# Mutational analysis of a minibinder against a Devosia surface antigen domain

The target was a surface antigen domain-containing protein from Devosia sp., possibly a single domain of it. Its site combined aromatic side chains, several arginines and a proline-rich loop.

Target sequence: MATATPSATAAPLQAPVPGAATQAARQSTDASQFINPLAFAKLSENERSEAASAQFYALQFGRPGAPRRWSGDNGATGKITVGPFVRVNSRDCREFVHEVTVAEEELSQSGTSCREIDGTWVVVAS

Starting sequence of the 78-residue minibinder: QRLKLTDDSLGIGIREPDEKMFKAFVKFLKKQKKLLKKLKVKYEPYKEGDFYYVDISPMYSPKLKRLIDDFLAAQMAQ

This is the structural model for those sequences.
């Protein structure tokens, strides 16, 4: 008898979400603002999600100069570096570089991102 | 000599006021001892300036990366 115990292996409906605000901030990171548009257009939906997650964690927890990498389900990869935290108008801000390798092209985007009061990271004028 | 970081490493920085998060993260990594040994991953926690760092190398495992990310996200909620 081949029974699978369907104990909740479910992709988390709401995962171990210790704080809804934190998960919402991570999920609301708009990868298209952090990635060269030509590269972004070539990413799969999974790859865009991986890139968004990686970008959020790089901004939130990345040490300056240390890369944060992601790889996706269709061969694309990314590398993110961030600068030090700088306060600008009472917001924490950092510079970033997001390099994407897709379809054998390496395309990058750089800029400055600041953390909004709700915890989301947005690109300010670059 | 500190753990040498490469492009295949992961560096986590936690600002000094969040020392509790740093200590919790190191304790979490100690609890992952079997997984880290299986993956041949080393880590090195230290403080430098206004930051606590945990350098982790090499980071080839998506599972380990996800566990780390989920743990850190959980700590942010506290």
């Amino acid at each position: 008898m081949a029974t699978a115990t369907p104990s909740a292996t479910a992709a988390p409906l709401q995962a171990p979400v210790p704080g809804a605000a934190t998960q919402a901030a991570r999920q609301s990171t708009d990868a298209s603002q952090f990635i060269n548009p030509l590269a972004f257009a070539k990413l799969s939906e999974n790859e865009r999600s991986e890139a968004a997650s990686a970008q959020f964690y790089a901004l939130q927890f990345g040490r300056p100069g240390a890369p944060r990498r992601w790889s996706g389900d269709n061969g694309a990869t990314g590398k993110i570096t961030v600068g030090p935290f700088v306060r600008v108008n009472s917001r924490d801000c950092r510079e970033f570089v997001h390099e994407v390798t897709v379809a054998e092209e390496e395309l990058s985007q750089s800029g400055t991102s600041c953390r909004e009061i709700d915890g989301t990271w947005v690109v300010v004028a670059s | 000599q500190r753990l040498k970081l490469t492009d295949d490493s992961l560096g986590i920085g936690i600002r000094e006021p969040d020392e509790k998060m740093f200590k919790a993260f190191v304790k979490f990594l100690k609890k992952q001892k079997k997984l880290l040994k299986k993956l041949k991953v080393k880590y090195e926690p230290y403080k430098e300036g206004d930051f606590y760092y945990v350098d982790i190398s090499p980071m080839y495992s998506p599972k380990l990366k996800r566990l780390i990310d989920d743990f850190l996200a959980a700590q942010m909620a506290q």

Initially, the binder's first strand ran past target F61, its second helix lay against target Y57, F61 and P18, and an acidic loop faced target R69 and K79. All structures and binding changes described here were computed, not measured. Each trial mutated the best design so far, termed the template.

Trial 1. The main finding for G13M with D70E was that the pair greatly weakened the predicted interaction. Binder G13, in the first strand, had formed a backbone hydrogen bond with target F61, and D70, in the second helix, a salt bridge with target R26. The variant could not be placed reliably, perhaps because a side chain at position 13 crowded the paired backbones.

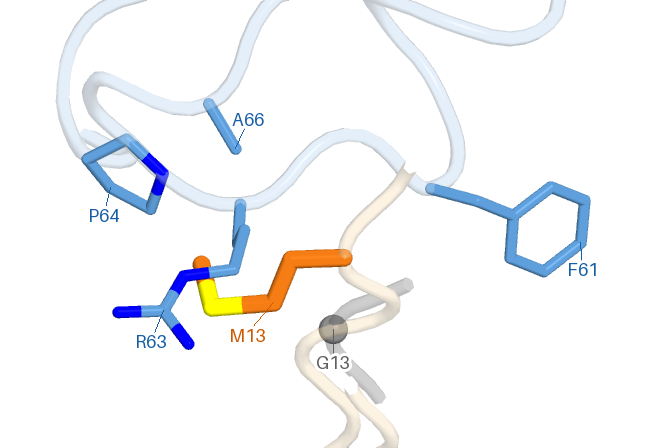
G13M overlaid on the template pose, with the old residue gray, the new side chain orange and target F61, R63, P64 and A66 blue. Dashes in these pictures mark polar contacts in a single prediction; only those that persist from model to model count as bonds in the text.

Trial 2. Predicted affinity following L10R and A73L, with the template as reference, decreased sharply. Binder L10 had rested against target R68, while A73 had grazed target T22 and Y57. No dependable pose emerged. Arginine may have repelled R68, or leucine may have been too bulky for the helix face.

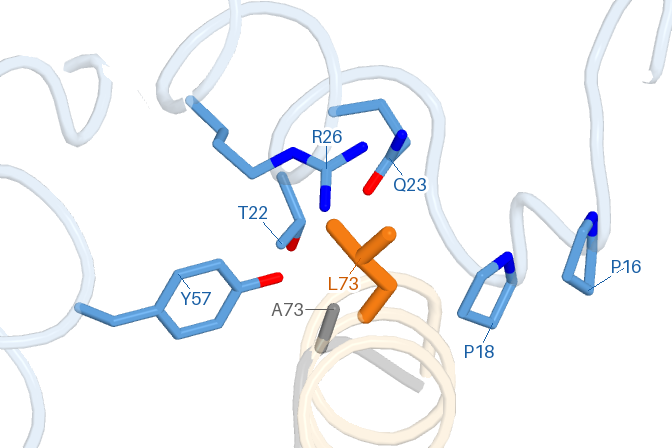
A73L overlaid on the template pose, with target P16, P18, T22, Q23, R26 and Y57.

Trial 3. Set against the template, the I12F and D69S variant was predicted to bind far more weakly. Binder I12 had touched target F61, and D69 had met target Y57 and paired with R68. The new arrangement was uncertain, but serine could not preserve the salt bridge, and phenylalanine may have crowded F61.

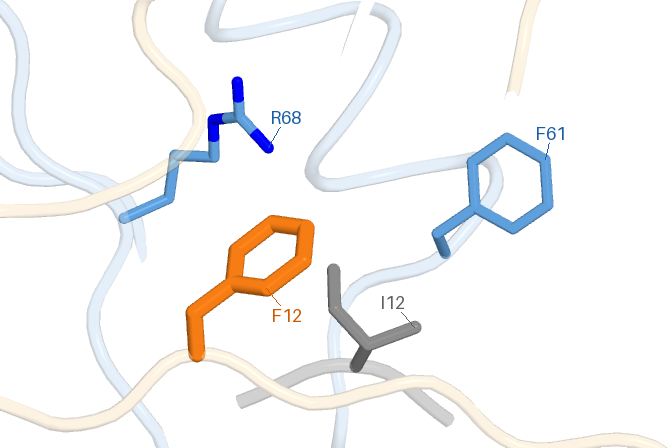
I12F overlaid on the template pose, with target F61 and R68.

Trial 4. Taken as a pair, L10H and L72K appeared to strongly disfavor modelled binding. These binder leucines had covered target R68 and F61, respectively. No convincing complex was obtained, consistent with polar side chains being poor substitutes for nonpolar packing.

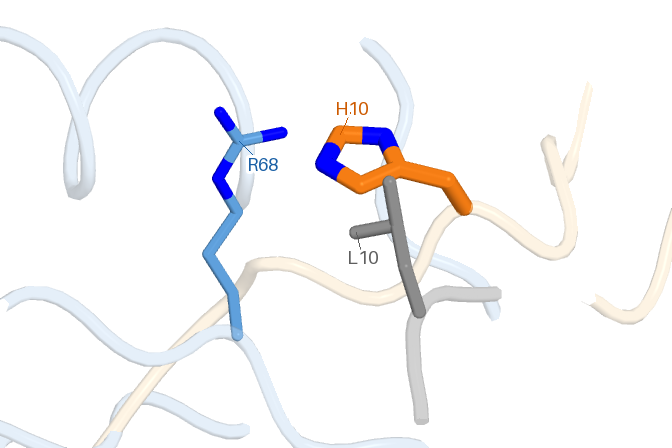
L10H overlaid on the template pose, with target R68.

Trial 5. D70Y with A74R could be thought of as a large downgrade to predicted binding. On the binder's second helix, D70 had paired with target R26 and A74 had lain against target P18. The pose became unreliable, possibly because the larger side chains did not fit beside the proline-rich loop.

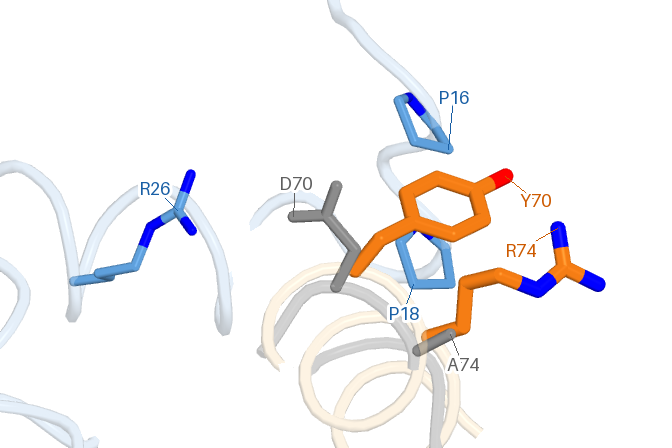
D70Y and A74R overlaid on the template pose, with target P16, P18 and R26.

Trial 6. Next came I12V and R15Y. Relative to the template, computed affinity was greatly lowered. Binder I12 had contacted target F61, while R15 had touched target F85 and paired with D92, close to the like charges of R87 and R115. Without a trustworthy pose, reduced packing by valine could not be distinguished from a poor fit of tyrosine.

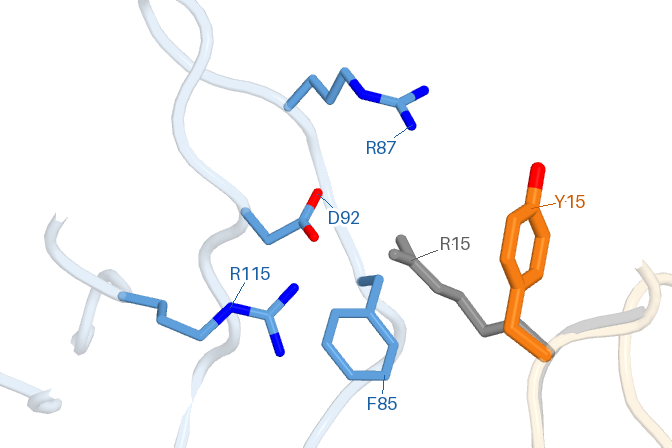
R15Y overlaid on the template pose, with target F85, R87, D92 and R115.

Trial 7. The main finding for L5M with L67A was that the pair strengthened the predicted interaction. Binder loop residue L5 had packed against target R63, whereas methionine only brushed R63 and A66. Position 67 made no lasting contact in either form. Elsewhere, binder A73 settled against target Y57, but M21 left target F61, M76 left target F56, and D69 lost its backbone hydrogen bond to Y57. These contacts did not readily explain the gain. Both mutations were carried forward.

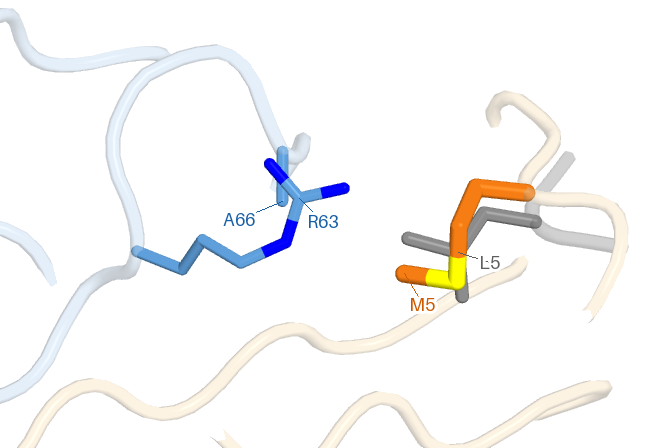
L5M, with target R63 and A66.

Trial 8. Predicted affinity following M59I and A73D, with the new template as reference, fell steeply. Binder D73 kept alanine's packing against target Y57 and added a hydrogen bond, while loop position 59 stayed out of contact. Binder D8, however, lost its salt bridge to target R69, which may have contributed.

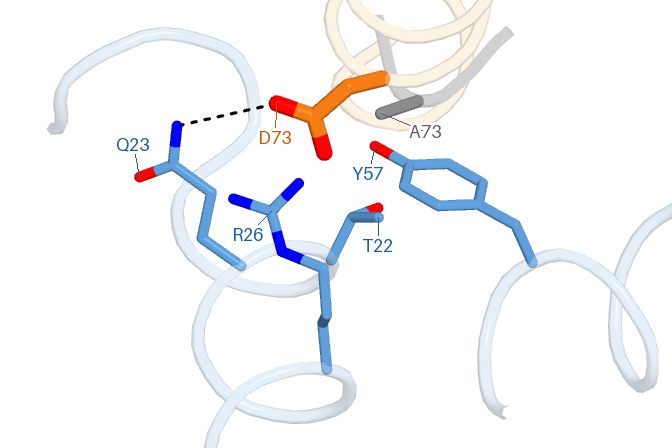
A73D, with target T22, Q23, R26 and Y57.

Trial 9. Set against the template, the D7K and I12L variant was expected to bind much more weakly. Binder D7 had formed salt bridges with target R69 and K79, and I12 had only skimmed target F61 and R63 in this template. No reliable pose was found, plausibly because lysine brought positive charge to an already basic patch.

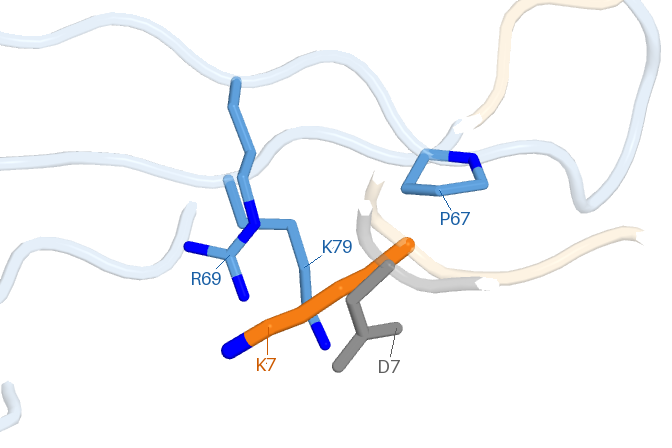
D7K overlaid on the template pose, with target P67, R69 and K79.

Trial 10. Taken as a pair, K65Q and A73D appeared to favor modelled binding. Binder Q65 preserved lysine's hydrogen bond to the backbone of target R69, and position 73 moved its packing from target Y57 to T22. Binder L10 and M21 regained contact with target R68 and F61, respectively. A more negative binder may have suited this arginine-rich site, although A73D had fared badly alongside M59I, so charge alone was not a sufficient explanation. Both mutations entered the template.

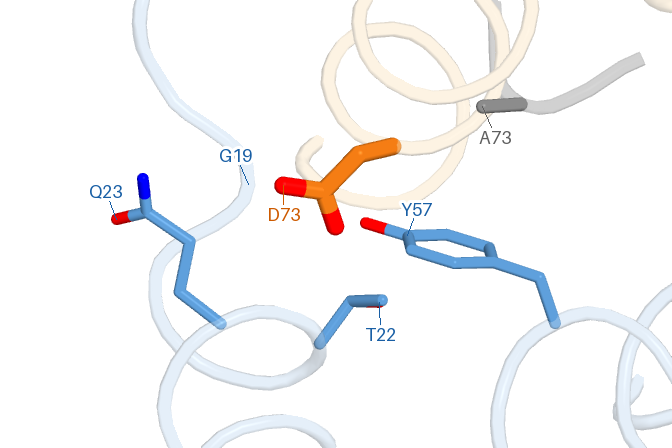
A73D, with target G19, T22, Q23 and Y57.

Trial 11. I12M with A77I amounted to a large downgrade to predicted binding. Binder M12 still met target F61, but I77 lost alanine's light contact with target V17, P18 and G19. The binder shifted, and its Q65 exchanged the hydrogen bond to target R69 for packing against R68. Bulk near the helix end may have displaced it.

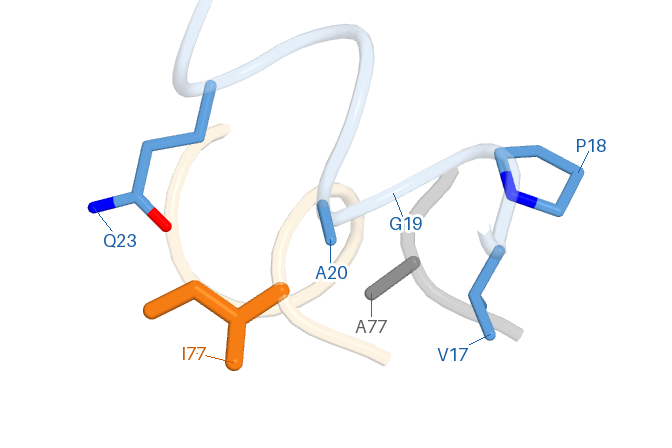
A77I, with target V17, P18, G19, A20 and Q23.

Trial 12. Next came R15D and M76E. Relative to the template, computed affinity was sharply lowered. Binder R15 had paired with target D92, and M76 had covered target F61. The complex could not be modelled with confidence. One new carboxylate probably faced a like charge and the other an aromatic ring, both unfavorable surroundings.

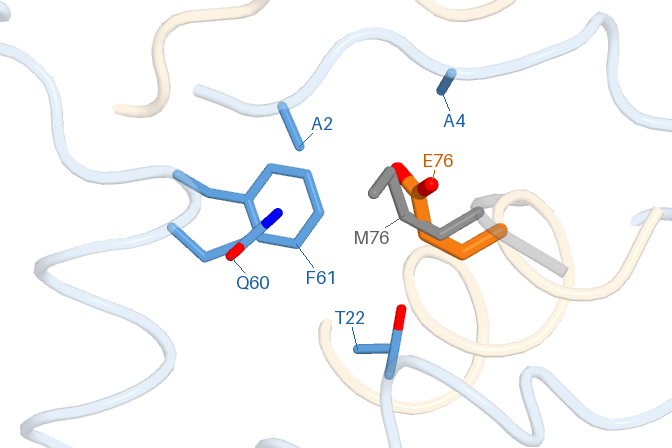
M76E overlaid on the template pose, with target A2, A4, T22, Q60 and F61.

Trial 13. The main finding for I14R with Q32M was that the pair severely weakened the predicted interaction. Binder I14 had made no stable target contact, whereas arginine reached target F61 but also approached the positive R115. In the first helix, M32 lost glutamine's contact with target L13. The binder moved, separating its D8, L10 and Y53 from target R69, R68 and P64, respectively, which likely outweighed the new packing.

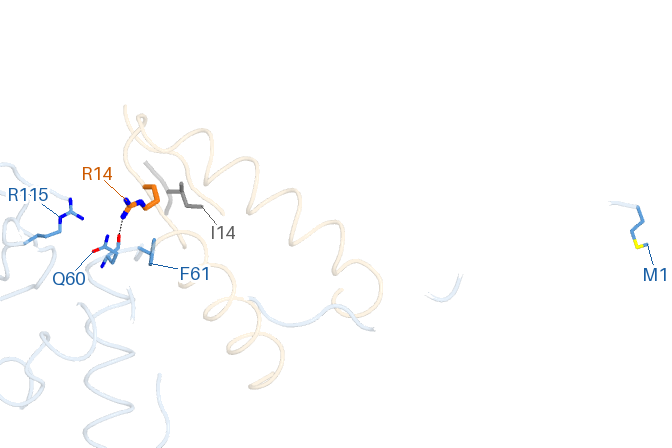
I14R, with target M1, Q60, F61 and R115.

Trial 14. Predicted affinity following D69E and A77V, with the template as reference, decreased greatly. Binder E69 retained aspartate's contacts with target Y57 and R68, but V77 no longer grazed the proline-rich loop. The pose changed and binder M21 left target F61. As in trial 11, a β-branched residue at position 77 was a possible cause, though it was never tested alone.

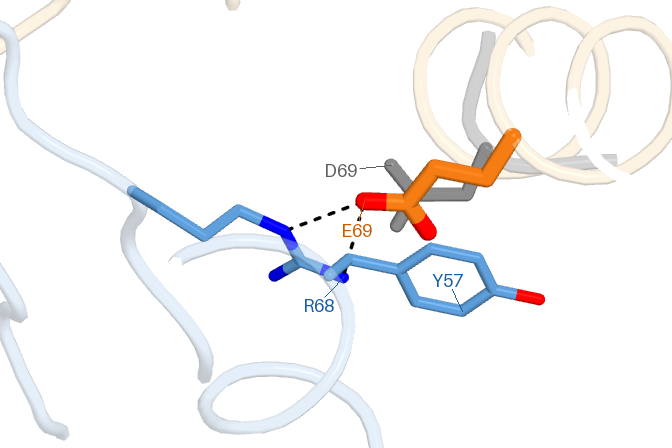
D69E, with target Y57 and R68.

Trial 15. Set against the template, the R15A and D70N variant was predicted to bind about equally well. Binder A15 gave up the salt bridge to target D92 and the pose shifted, while position 70 had no persistent contact before or after. That bridge therefore seemed dispensable, perhaps because nearby target arginines offset its benefit. The template was retained.

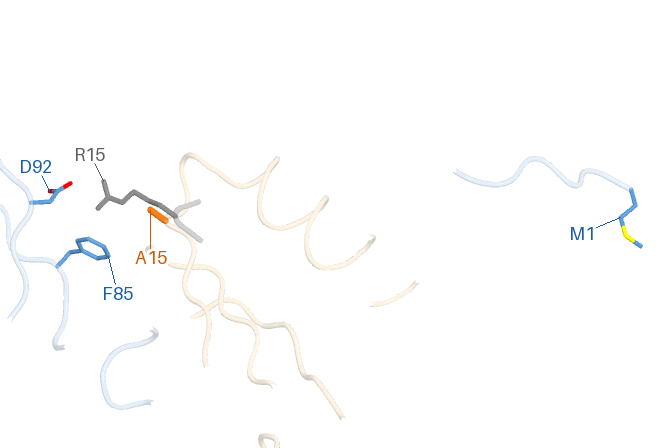
R15A, with target M1, F85 and D92.

Trial 16. Taken as a pair, G11D and L72I appeared to heavily disfavor modelled binding. Binder G11 had shared a backbone hydrogen bond with target R63, and L72 had pressed against target F61. No credible pose resulted. Aspartate may have obstructed the backbone approach, or isoleucine may have fitted the ring less well.

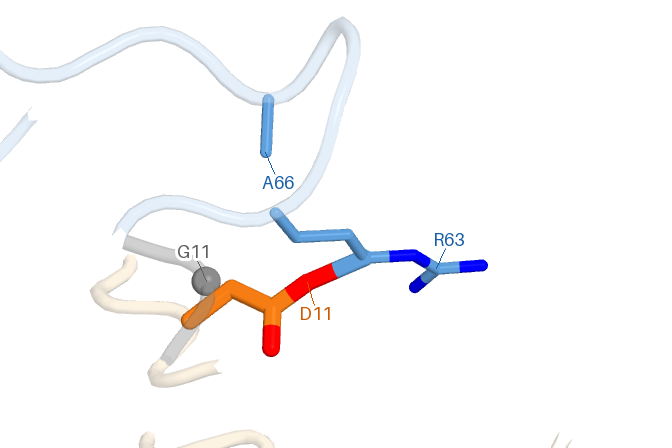
G11D, with target R63 and A66.

Trial 17. L10P with F71M could be regarded as a large downgrade to predicted binding. Binder P10 lost leucine's packing against target R68 and only brushed A66 and P67, while position 71 remained out of contact. In the shifted pose, binder D7 lost its backbone hydrogen bond to target R69 and its salt bridge to K79. Proline, which restricts the backbone, may have distorted the strand and the preceding loop.

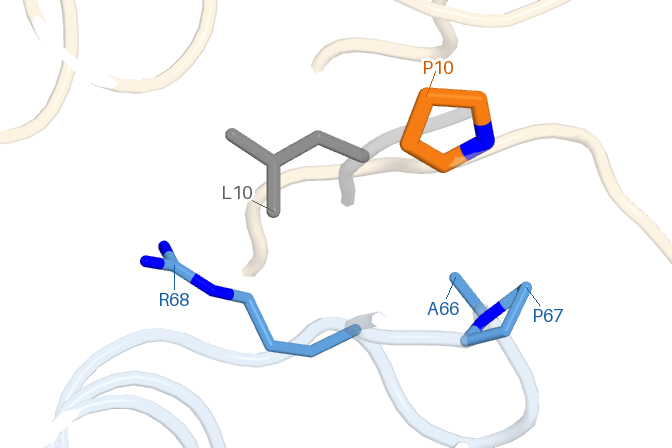
L10P, with target A66, P67 and R68.

Trial 18. Next came I12D and F28Y. Relative to the template, computed affinity was greatly lowered. Binder I12 had lain against target F61, whereas F28, in the first helix, had no regular target partner. The variant's placement was uncertain, but burying a charge beside F61 was a likely penalty.

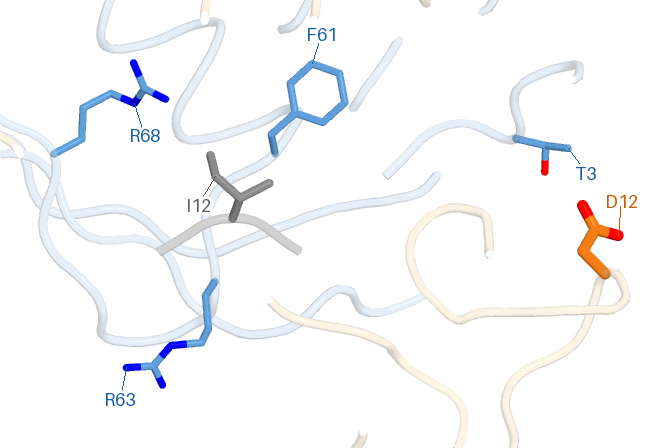
I12D overlaid on the template pose, with target T3, F61, R63 and R68.

Trial 19. The main finding for D8S with A67P was that the pair greatly weakened the predicted interaction. Binder D8's salt bridge to target R69 dwindled to a faint contact with serine. Position 67 still did not engage the target, but proline there may have disrupted the second helix. The binder shifted, and its L10 left target R68.

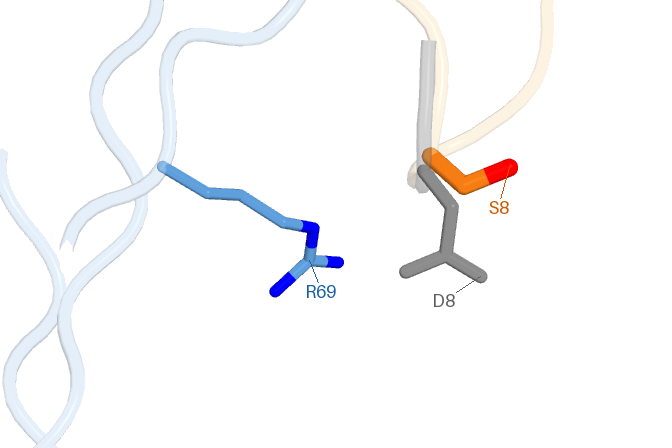
D8S, with target R69.

The best design was that of trial 10, which carried L5M, K65Q, L67A and A73D. Its interface was modelled with confidence, and it was predicted to bind far better than the starting design.

Final sequence: QRLKMTDDSLGIGIREPDEKMFKAFVKFLKKQKKLLKKLKVKYEPYKEGDFYYVDISPMYSPKLQRAIDDFLDAQMAQ

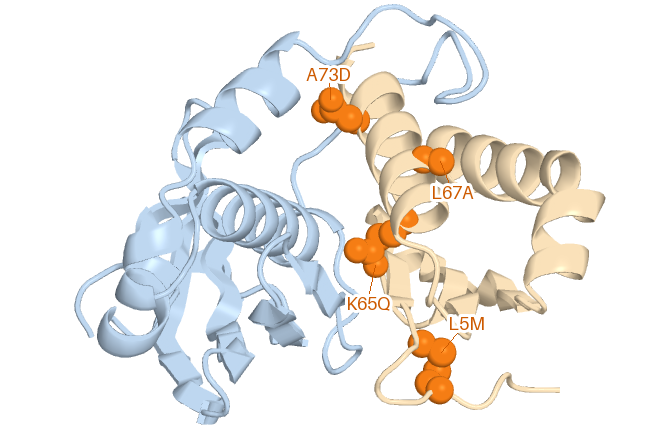
The final complex, with the target pale blue, the binder pale orange and side chains that differ from the start as orange spheres.

Because mutations came in pairs, the preferences of individual positions remained inferences. The predictions favored a binder that surrounded target F61 with nonpolar side chains, here I12, M21, L72 and M76, and kept glycines at positions 11 and 13 for backbone pairing with target R63 and F61. They also favored acidic partners for the target's basic residues: binder D7 for K79, D8 for R69, D55 for R63 and D69 for R68. Binder L10, F51 and Y53 added packing against target R68, F85 and R63, respectively, and a neutral glutamine at position 65 sufficed to hydrogen-bond to the target backbone.

The predictions tolerated the joint loss of charge at binder positions 15 and 70. They disfavored variants with positive charge at positions 7, 10 or 14, charged replacements in the cluster around target F61, any tested substitute for I12, larger residues in place of A74 or A77, or proline in the first strand or second helix.